Q: The target is a bacterial glutaredoxin-like protein of the YruB family: MEKVVVYSSDTCPYCVAAKDFLKENKVDFVEKNVTTDTEARNELIEKGYRGVPVIVVGDEEIVGFDKPRLESLLNL

The starting minibinder is: SPELAMLFGIGDPRMARAILAVARSSLSRARKKRLLRRTAAYYLRKNGKTEPISDRSRDRYVDNVLRVVDAMQ

Predicted structure:
């Protein structure tokens, strides 16, 4: 299984939707919560991203909750 | 500050301030939930690419906002 990392905020509805989608499809993921984790926030800023969610699947980085692309990358 | 961290996480400072204002208001919890629930539709339109957020995810978002703002007190 490809490693999945979700950069998320508790107060972002797309982040909640993305996590719910992954859980419904039984996909394990590591959450990096930018609301409470300054290091996670700095990682995104250094990469040039300006918001959440950012979803990493293996070597692919997806900006936003792009459901069709997630389904393709995860063979769902 | 926790407020600043929340604003950075949302990506749109105007919407983030509106959400905070509702959550911190003296409105009843039920009225806060109704208003916050509508803000999820704004995020969908701004990105323009995704299906509507499910009712379940929208309700969880609303509960999260209230929980986070309560913890800031």

A: All structures and binding outcomes here are computational estimates, and none has been measured.

Q: Binder Tyr61, in helix 4, rests against target Thr11, Cys12 and Pro13. How would a Y61F mutant fare against the starting design?

A: Likely on par, so the starting design remains the current lead. Phe61 touches the same residues, which suggests the tyrosine hydroxyl adds little.

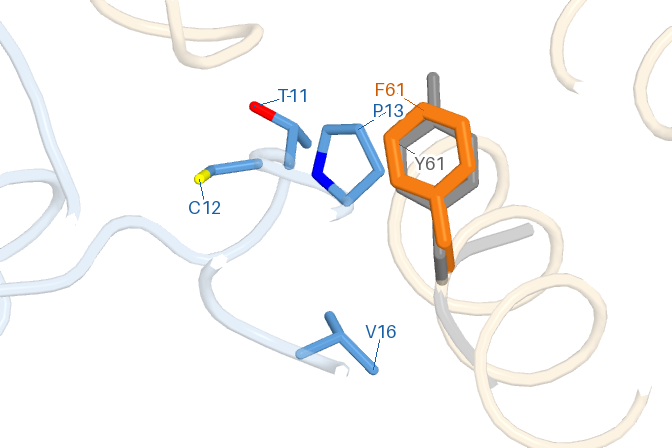
Y61F beside target Thr11, Cys12, Pro13 and Val16, with the old side chain gray, the new one orange and target residues blue. Only one of the repeated predictions is pictured each time, with dashes for its possible hydrogen bonds; the text counts only contacts that most of the models share.

Q: Binder loop residue Ile10 has no steady contact, while Asn64 in helix 4 touches target Asp10. Does I10Q/N64H impair binding?

A: Yes, predicted binding is impaired. The mutant cannot be placed reliably on the target, so no contacts show which edit is responsible.

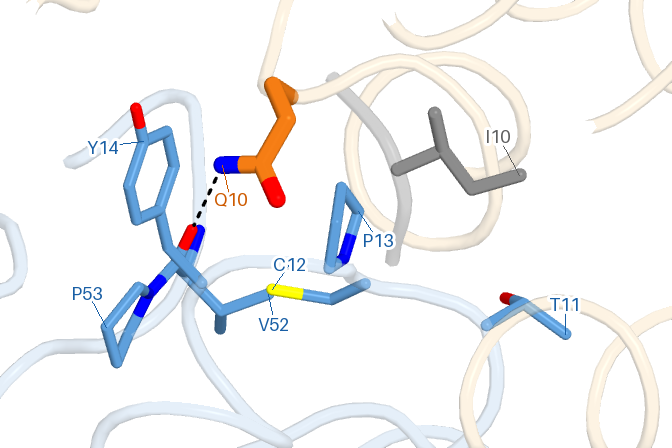
I10Q near target Cys12, Pro13, Tyr14 and Val52.

Q: Binder Thr50, in a loop, has no stable partner, and Arg67 in helix 4 forms a salt bridge with target Asp10. Is binding gained or reduced with T50M/R67N?

A: Neither, by prediction, and the edits are not kept. Met50 reaches target Tyr14 and Phe65, while Asn67 loses the bridge. These effects may cancel, or both may be small.

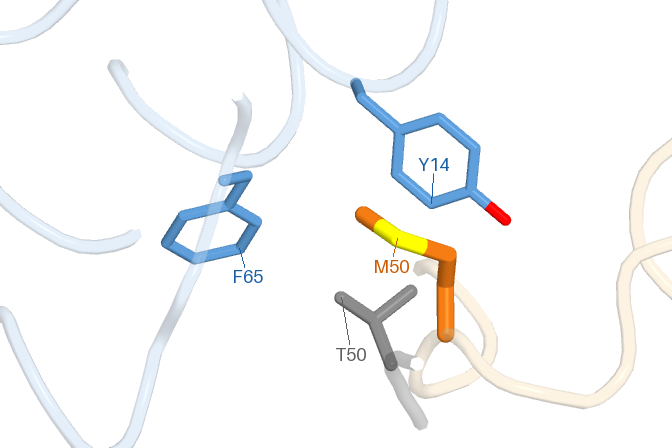
T50M with target Tyr14 and Phe65.

Q: Back to binder Tyr61, against target Thr11, Cys12 and Pro13. True or false: Y61W binds less tightly than the current lead.

A: False; it is predicted to bind more tightly, and it becomes the current lead. Trp61 keeps those contacts, reaches target Val16 and hydrogen-bonds to the backbone of target Thr11. The indole probably suits this spot because it offers both a broader surface and an NH donor.

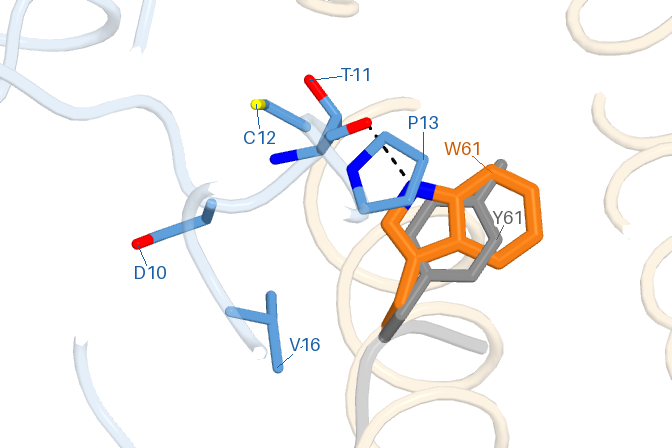
Y61W with target Thr11, Cys12, Pro13 and Val16.

Q: Binder Phe8 in helix 1 and Val65 in helix 4 both touch target Thr11. I only have budget for mutants that improve binding. Does F8N/V65Q qualify?

A: It doesn't; predicted binding falls sharply, and no reliable bound arrangement emerges. Polar amides may remove useful nonpolar cover around target Thr11, though the two edits cannot be separated.

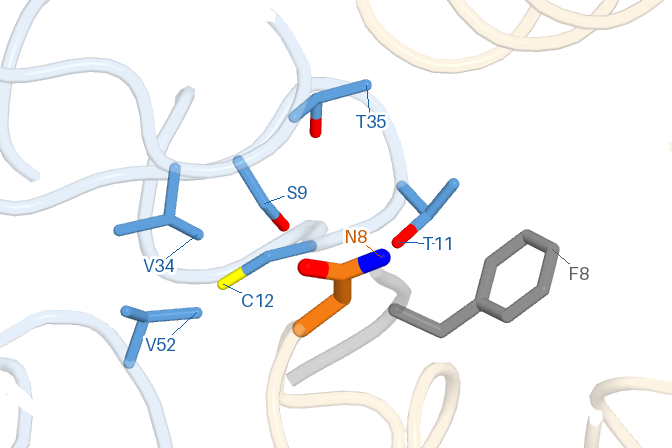
F8N near target Ser9, Thr11 and Cys12.

Q: Binder Leu7, in helix 1, touches target Thr35 and hydrogen-bonds through its backbone to target Ser9 and Thr11. Any binding benefit from L7Y?

A: No predicted benefit and no harm, so Leu7 stays. Tyr7 keeps those contacts and adds a hydrogen bond to target Arg41. That bond may do little more than replace bonds to water.

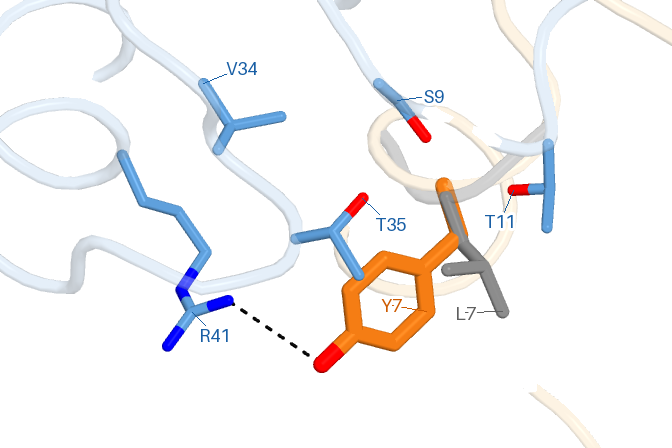
L7Y with target Ser9, Thr11, Thr35 and Arg41.

Q: Binder Asn64 now lies against target Asp10 and hydrogen-bonds to its backbone. Were the binder to carry N64H alone, how would it fare?

A: Likely far worse than the current lead. There is no trustworthy complex to inspect, but a bulkier ring may be unable to reproduce the small amide's hydrogen bond.

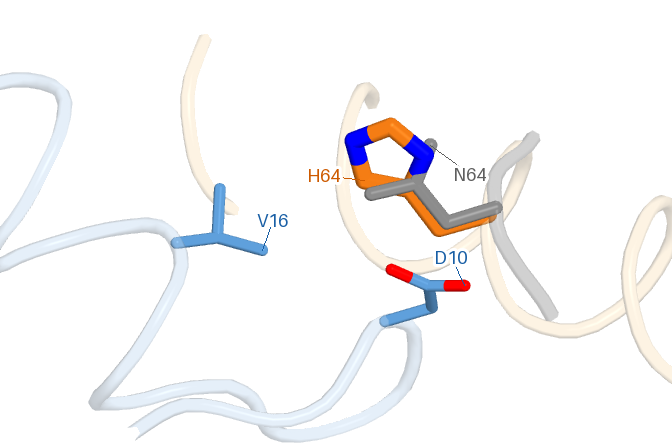
N64H with target Asp10 and Val16.

Q: Binder Leu7 still touches target Thr35, and Ile10 still lacks a steady partner. Does L7A/I10G impair binding?

A: No, it improves predicted binding, and both edits join Y61W in the current lead. Ala7 gives up target Thr35 but keeps its backbone bonds to Ser9 and Thr11. Gly10 makes a backbone-to-backbone hydrogen bond with target Val52, while binder Met6 and Met15 gain contacts with target Val52 and Pro13, respectively. Glycine may let the loop approach more closely, though neither edit is isolated.

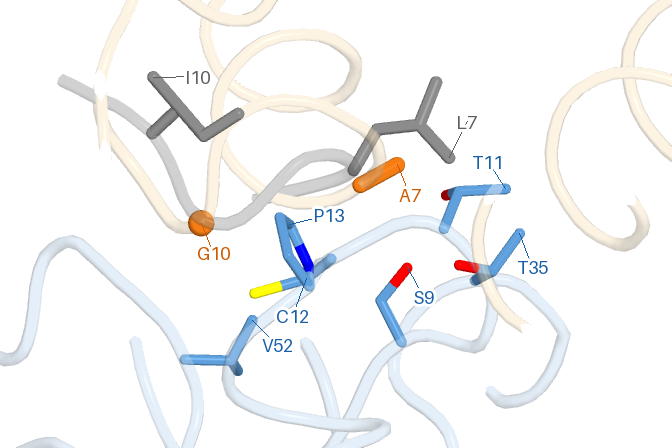
L7A/I10G with target Ser9, Thr11, Thr35 and Val52.

Q: Binder Trp61 covers target Thr11, Cys12, Pro13 and Val16. Is binding gained or reduced with W61M?

A: Greatly reduced, in the prediction. Met61 loses target Cys12 and the hydrogen bond to the Thr11 backbone, and contacts shift elsewhere. A flexible nonpolar chain seems a poor substitute for the rigid indole.

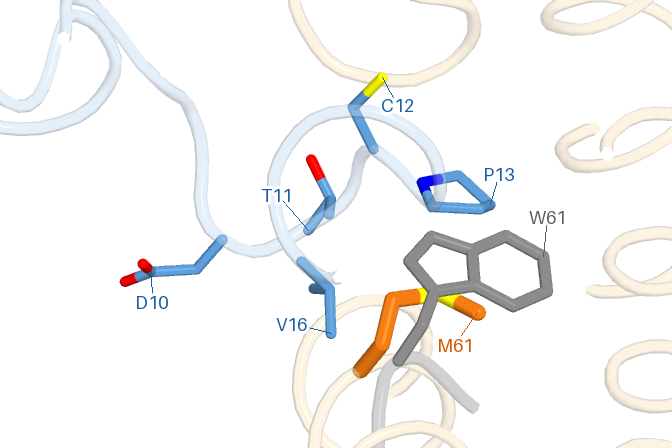
W61M with target Thr11, Cys12, Pro13 and Val16.

Q: Binder loop residue Glu51 lies against target Lys67, and binder Arg67 now only grazes target Asp10. True or false: E51L/R67G binds less tightly than the current lead.

A: True, it is predicted to bind far less tightly. Leu51 merely brushes target Tyr14 and Phe65, and Gly67 has no lasting contact. Removing an acid beside the target's lysine could matter, as could putting glycine in a helix.

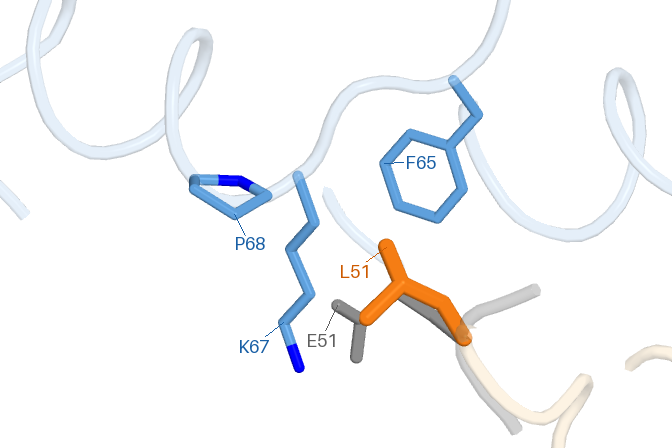
E51L with target Phe65, Lys67 and Pro68.

Q: Binder Leu44 in helix 3 sits on target Pro13 and Tyr14, and binder Val68 in helix 4 on target Thr11. Does L44Y/V68L earn a place in my budget?

A: It doesn't; expected binding goes down. Tyr44 keeps only target Tyr14, Leu68 hardly reaches target Thr11, and binder Phe8 loses its packing there. One or both larger side chains probably fit less well.

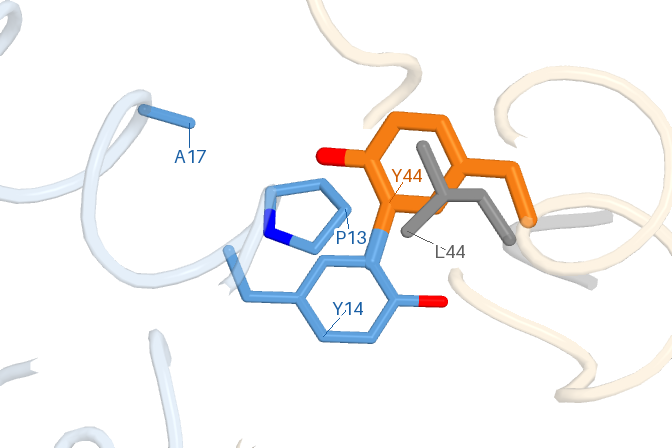
L44Y with target Pro13, Tyr14 and Ala17.

Q: Binder Arg60, in helix 4, touches target Val16 and forms a salt bridge with target Asp20. Any benefit from R60N?

A: None; it is a predicted liability. Asn60 holds no steady contact, and binder Trp61 loses target Cys12, although some packing appears elsewhere. A short, neutral side chain presumably lacks the reach and charge this position uses.

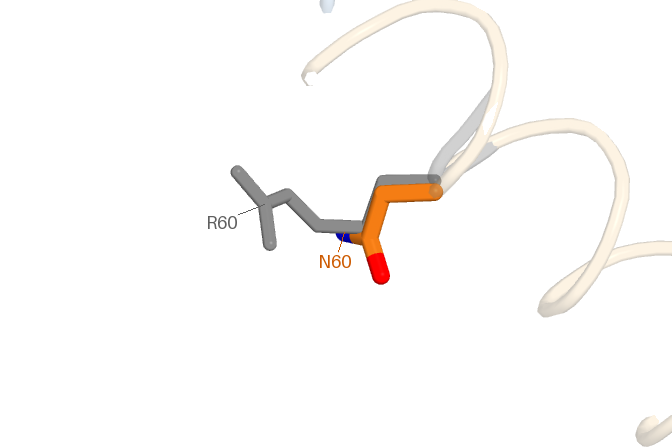
R60N, with the old binder laid onto the new pose and no target residue close enough to draw.

Q: Binder Thr50 has no regular partner, while Arg60 meets target Val16 and Asp20. How would T50Y/R60V fare?

A: Likely worse than the current lead. Tyr50 spreads over target Tyr14, Gly64, Phe65 and Asp66, and Val60 keeps target Val16 without the salt bridge. The added packing may be too little to repay the lost charge pair.

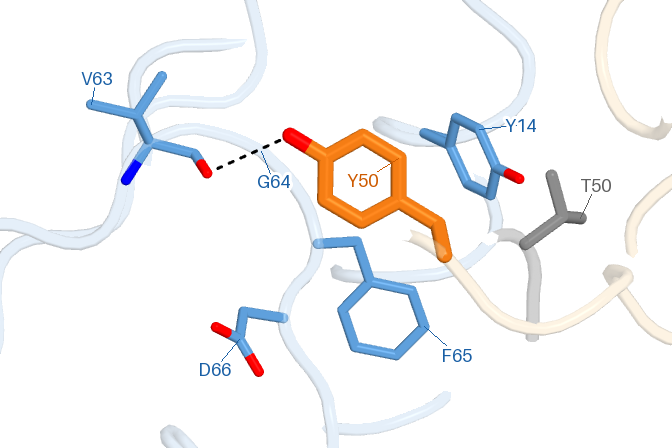
T50Y with target Tyr14, Gly64, Phe65 and Asp66.

Q: Binder Gly10 and Trp61 hydrogen-bond to the target backbone at Val52 and Thr11. Is binding gained or reduced with G10I/W61Y, which restores their starting residues?

A: Predicted binding is much reduced. Both bonds vanish, and Tyr61 touches only target Thr11 and Pro13. Binder Ala7 remains, so it seems unable to sustain the earlier gains by itself.

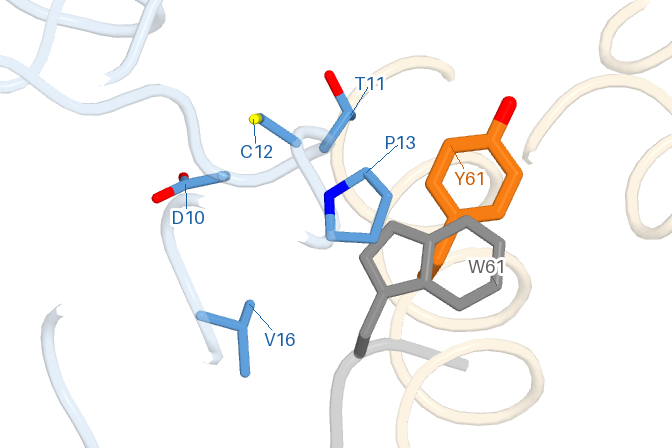
W61Y with target Thr11, Cys12, Pro13 and Val16.

Q: Binder Glu3, in helix 1, rests against target Arg41. True or false: E3L binds less tightly than the current lead.

A: False; modelled binding is tighter, and E3L is carried into the current lead. Leu3 also lies against target Arg41, perhaps suiting the nonpolar stretch of that side chain. Farther away, binder Glu51 gains contacts with target Tyr14 and Phe65, a shift the local contacts don't explain.

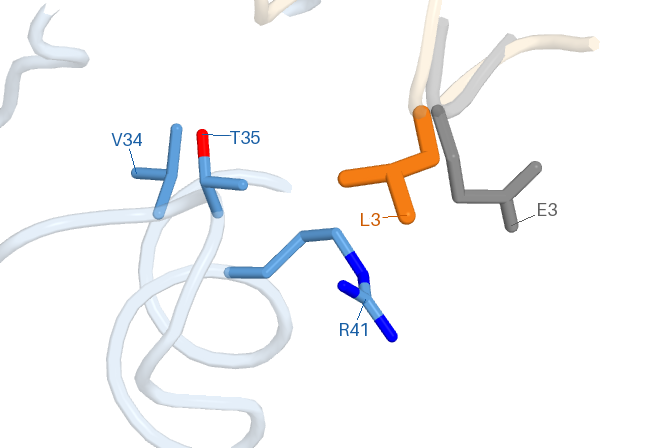
E3L with target Val34, Thr35 and Arg41.

Q: Binder Glu51 now touches target Tyr14 and Phe65, bonds to that tyrosine through its own backbone and forms a salt bridge with target Lys67. Binder Arg67 skims target Asp10. Does E51G/R67A qualify for my budget?

A: It doesn't; computed binding drops steeply. Neither new residue keeps a steady contact, and binder Lys49 loses target Tyr14. Position 51 is the likelier cause, since it had more to lose.

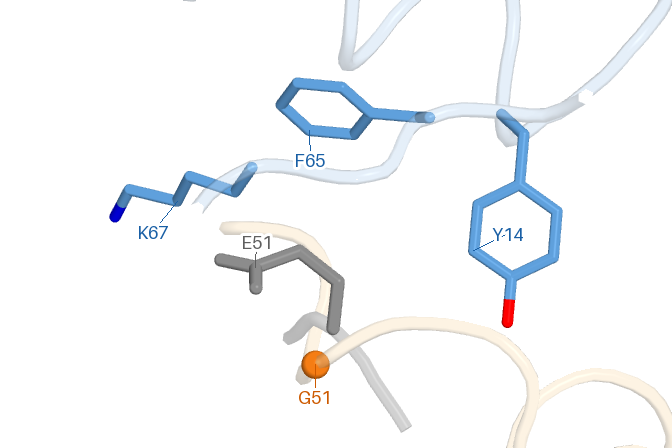
E51G with target Tyr14, Phe65 and Lys67.

Q: Binder Arg60 still lies on target Val16 and pairs with target Asp20. Any binding benefit from R60Y?

A: None; the predicted cost is large. Tyr60 only brushes target Asp10, and binder Glu51 and Ile53 lose target Tyr14. Binder Ser54 picks up a hydrogen bond to target Asp20, which apparently cannot replace the salt bridge.

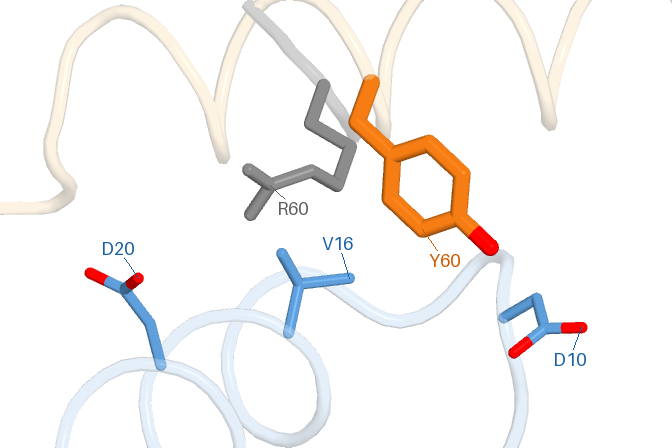
R60Y with target Asp10, Val16 and Asp20.

Q: Binder Gly10 bonds to the backbone of target Val52, and binder Glu51 engages target Tyr14, Phe65 and Lys67. Is there anything to gain from G10P/E51A?

A: No, predicted binding is far weaker. Both new residues make only glancing contact, and binder Ala7 loses a backbone bond to target Cys12. Proline has no backbone NH and alanine has no charge, so either could be responsible.

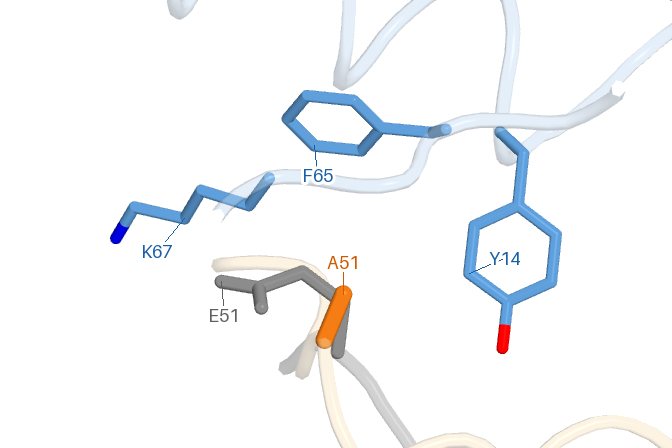
E51A with target Tyr14, Phe65 and Lys67.

Q: With binder Glu51 paired to target Lys67, how would E51K alone fare?

A: Likely far worse than the current lead. Lys51 scarcely meets target Phe65 and Lys67, and its contacts with target Tyr14 are gone. Turning a salt bridge into a pair of like charges probably pushes the loop away.

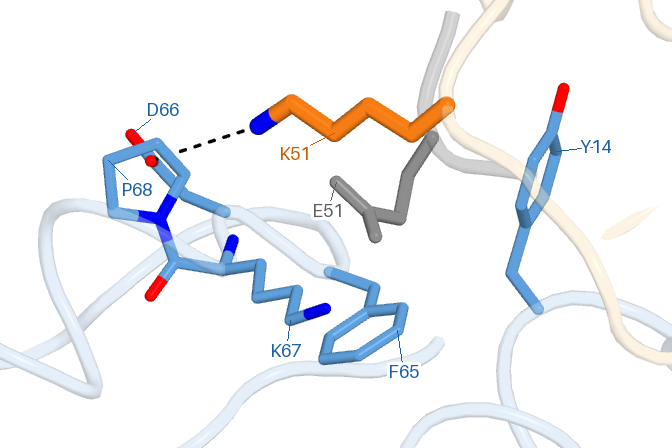
E51K with target Tyr14, Phe65, Asp66 and Lys67.

Q: Which design comes out best overall?

A: The E3L/L7A/I10G/Y61W mutant, which has a confidently modelled interface and is predicted to bind far better than the start: SPLLAMAFGGGDPRMARAILAVARSSLSRARKKRLLRRTAAYYLRKNGKTEPISDRSRDRWVDNVLRVVDAMQ

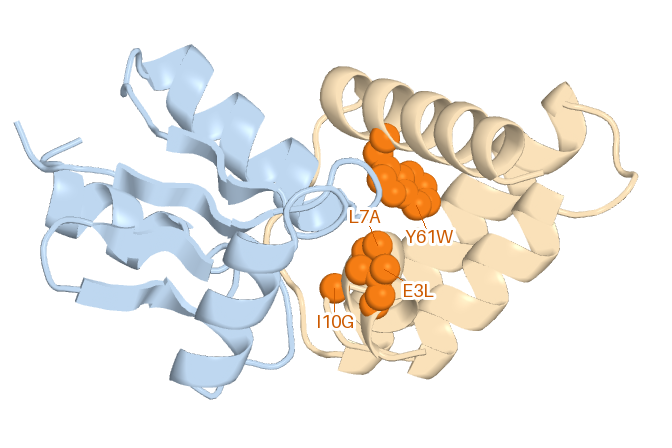
The final complex, with the target pale blue, the binder pale orange and side chains that differ from the start as orange spheres.

Q: What does this target want from a binder?

A: The predictions favor close cover of the target's stretch from Ser9 to Tyr14, secured by hydrogen bonds involving backbone atoms. Tryptophan is preferred at binder position 61 and asparagine at 64, each bonding to the target backbone. Binder Ala7 and Gly10 are favored as a pair, with glycine reaching target Val52, and leucine at binder position 3 suits target Arg41.

They also favor two charge pairs: binder Arg60 with target Asp20, and binder Glu51 with target Lys67. Nonpolar binder residues Phe8, Leu44, Val65 and Val68 appear worth keeping, though that evidence comes from paired edits.

The changes to avoid, by these predictions, are removing either charge, shrinking binder Trp61, placing histidine at 64 and, less certainly, replacing Gly10 or making the nonpolar packing more polar or bulkier. Extra contacts from larger side chains at binder positions 7 and 50 bring no predicted net gain in the mutants that carry them.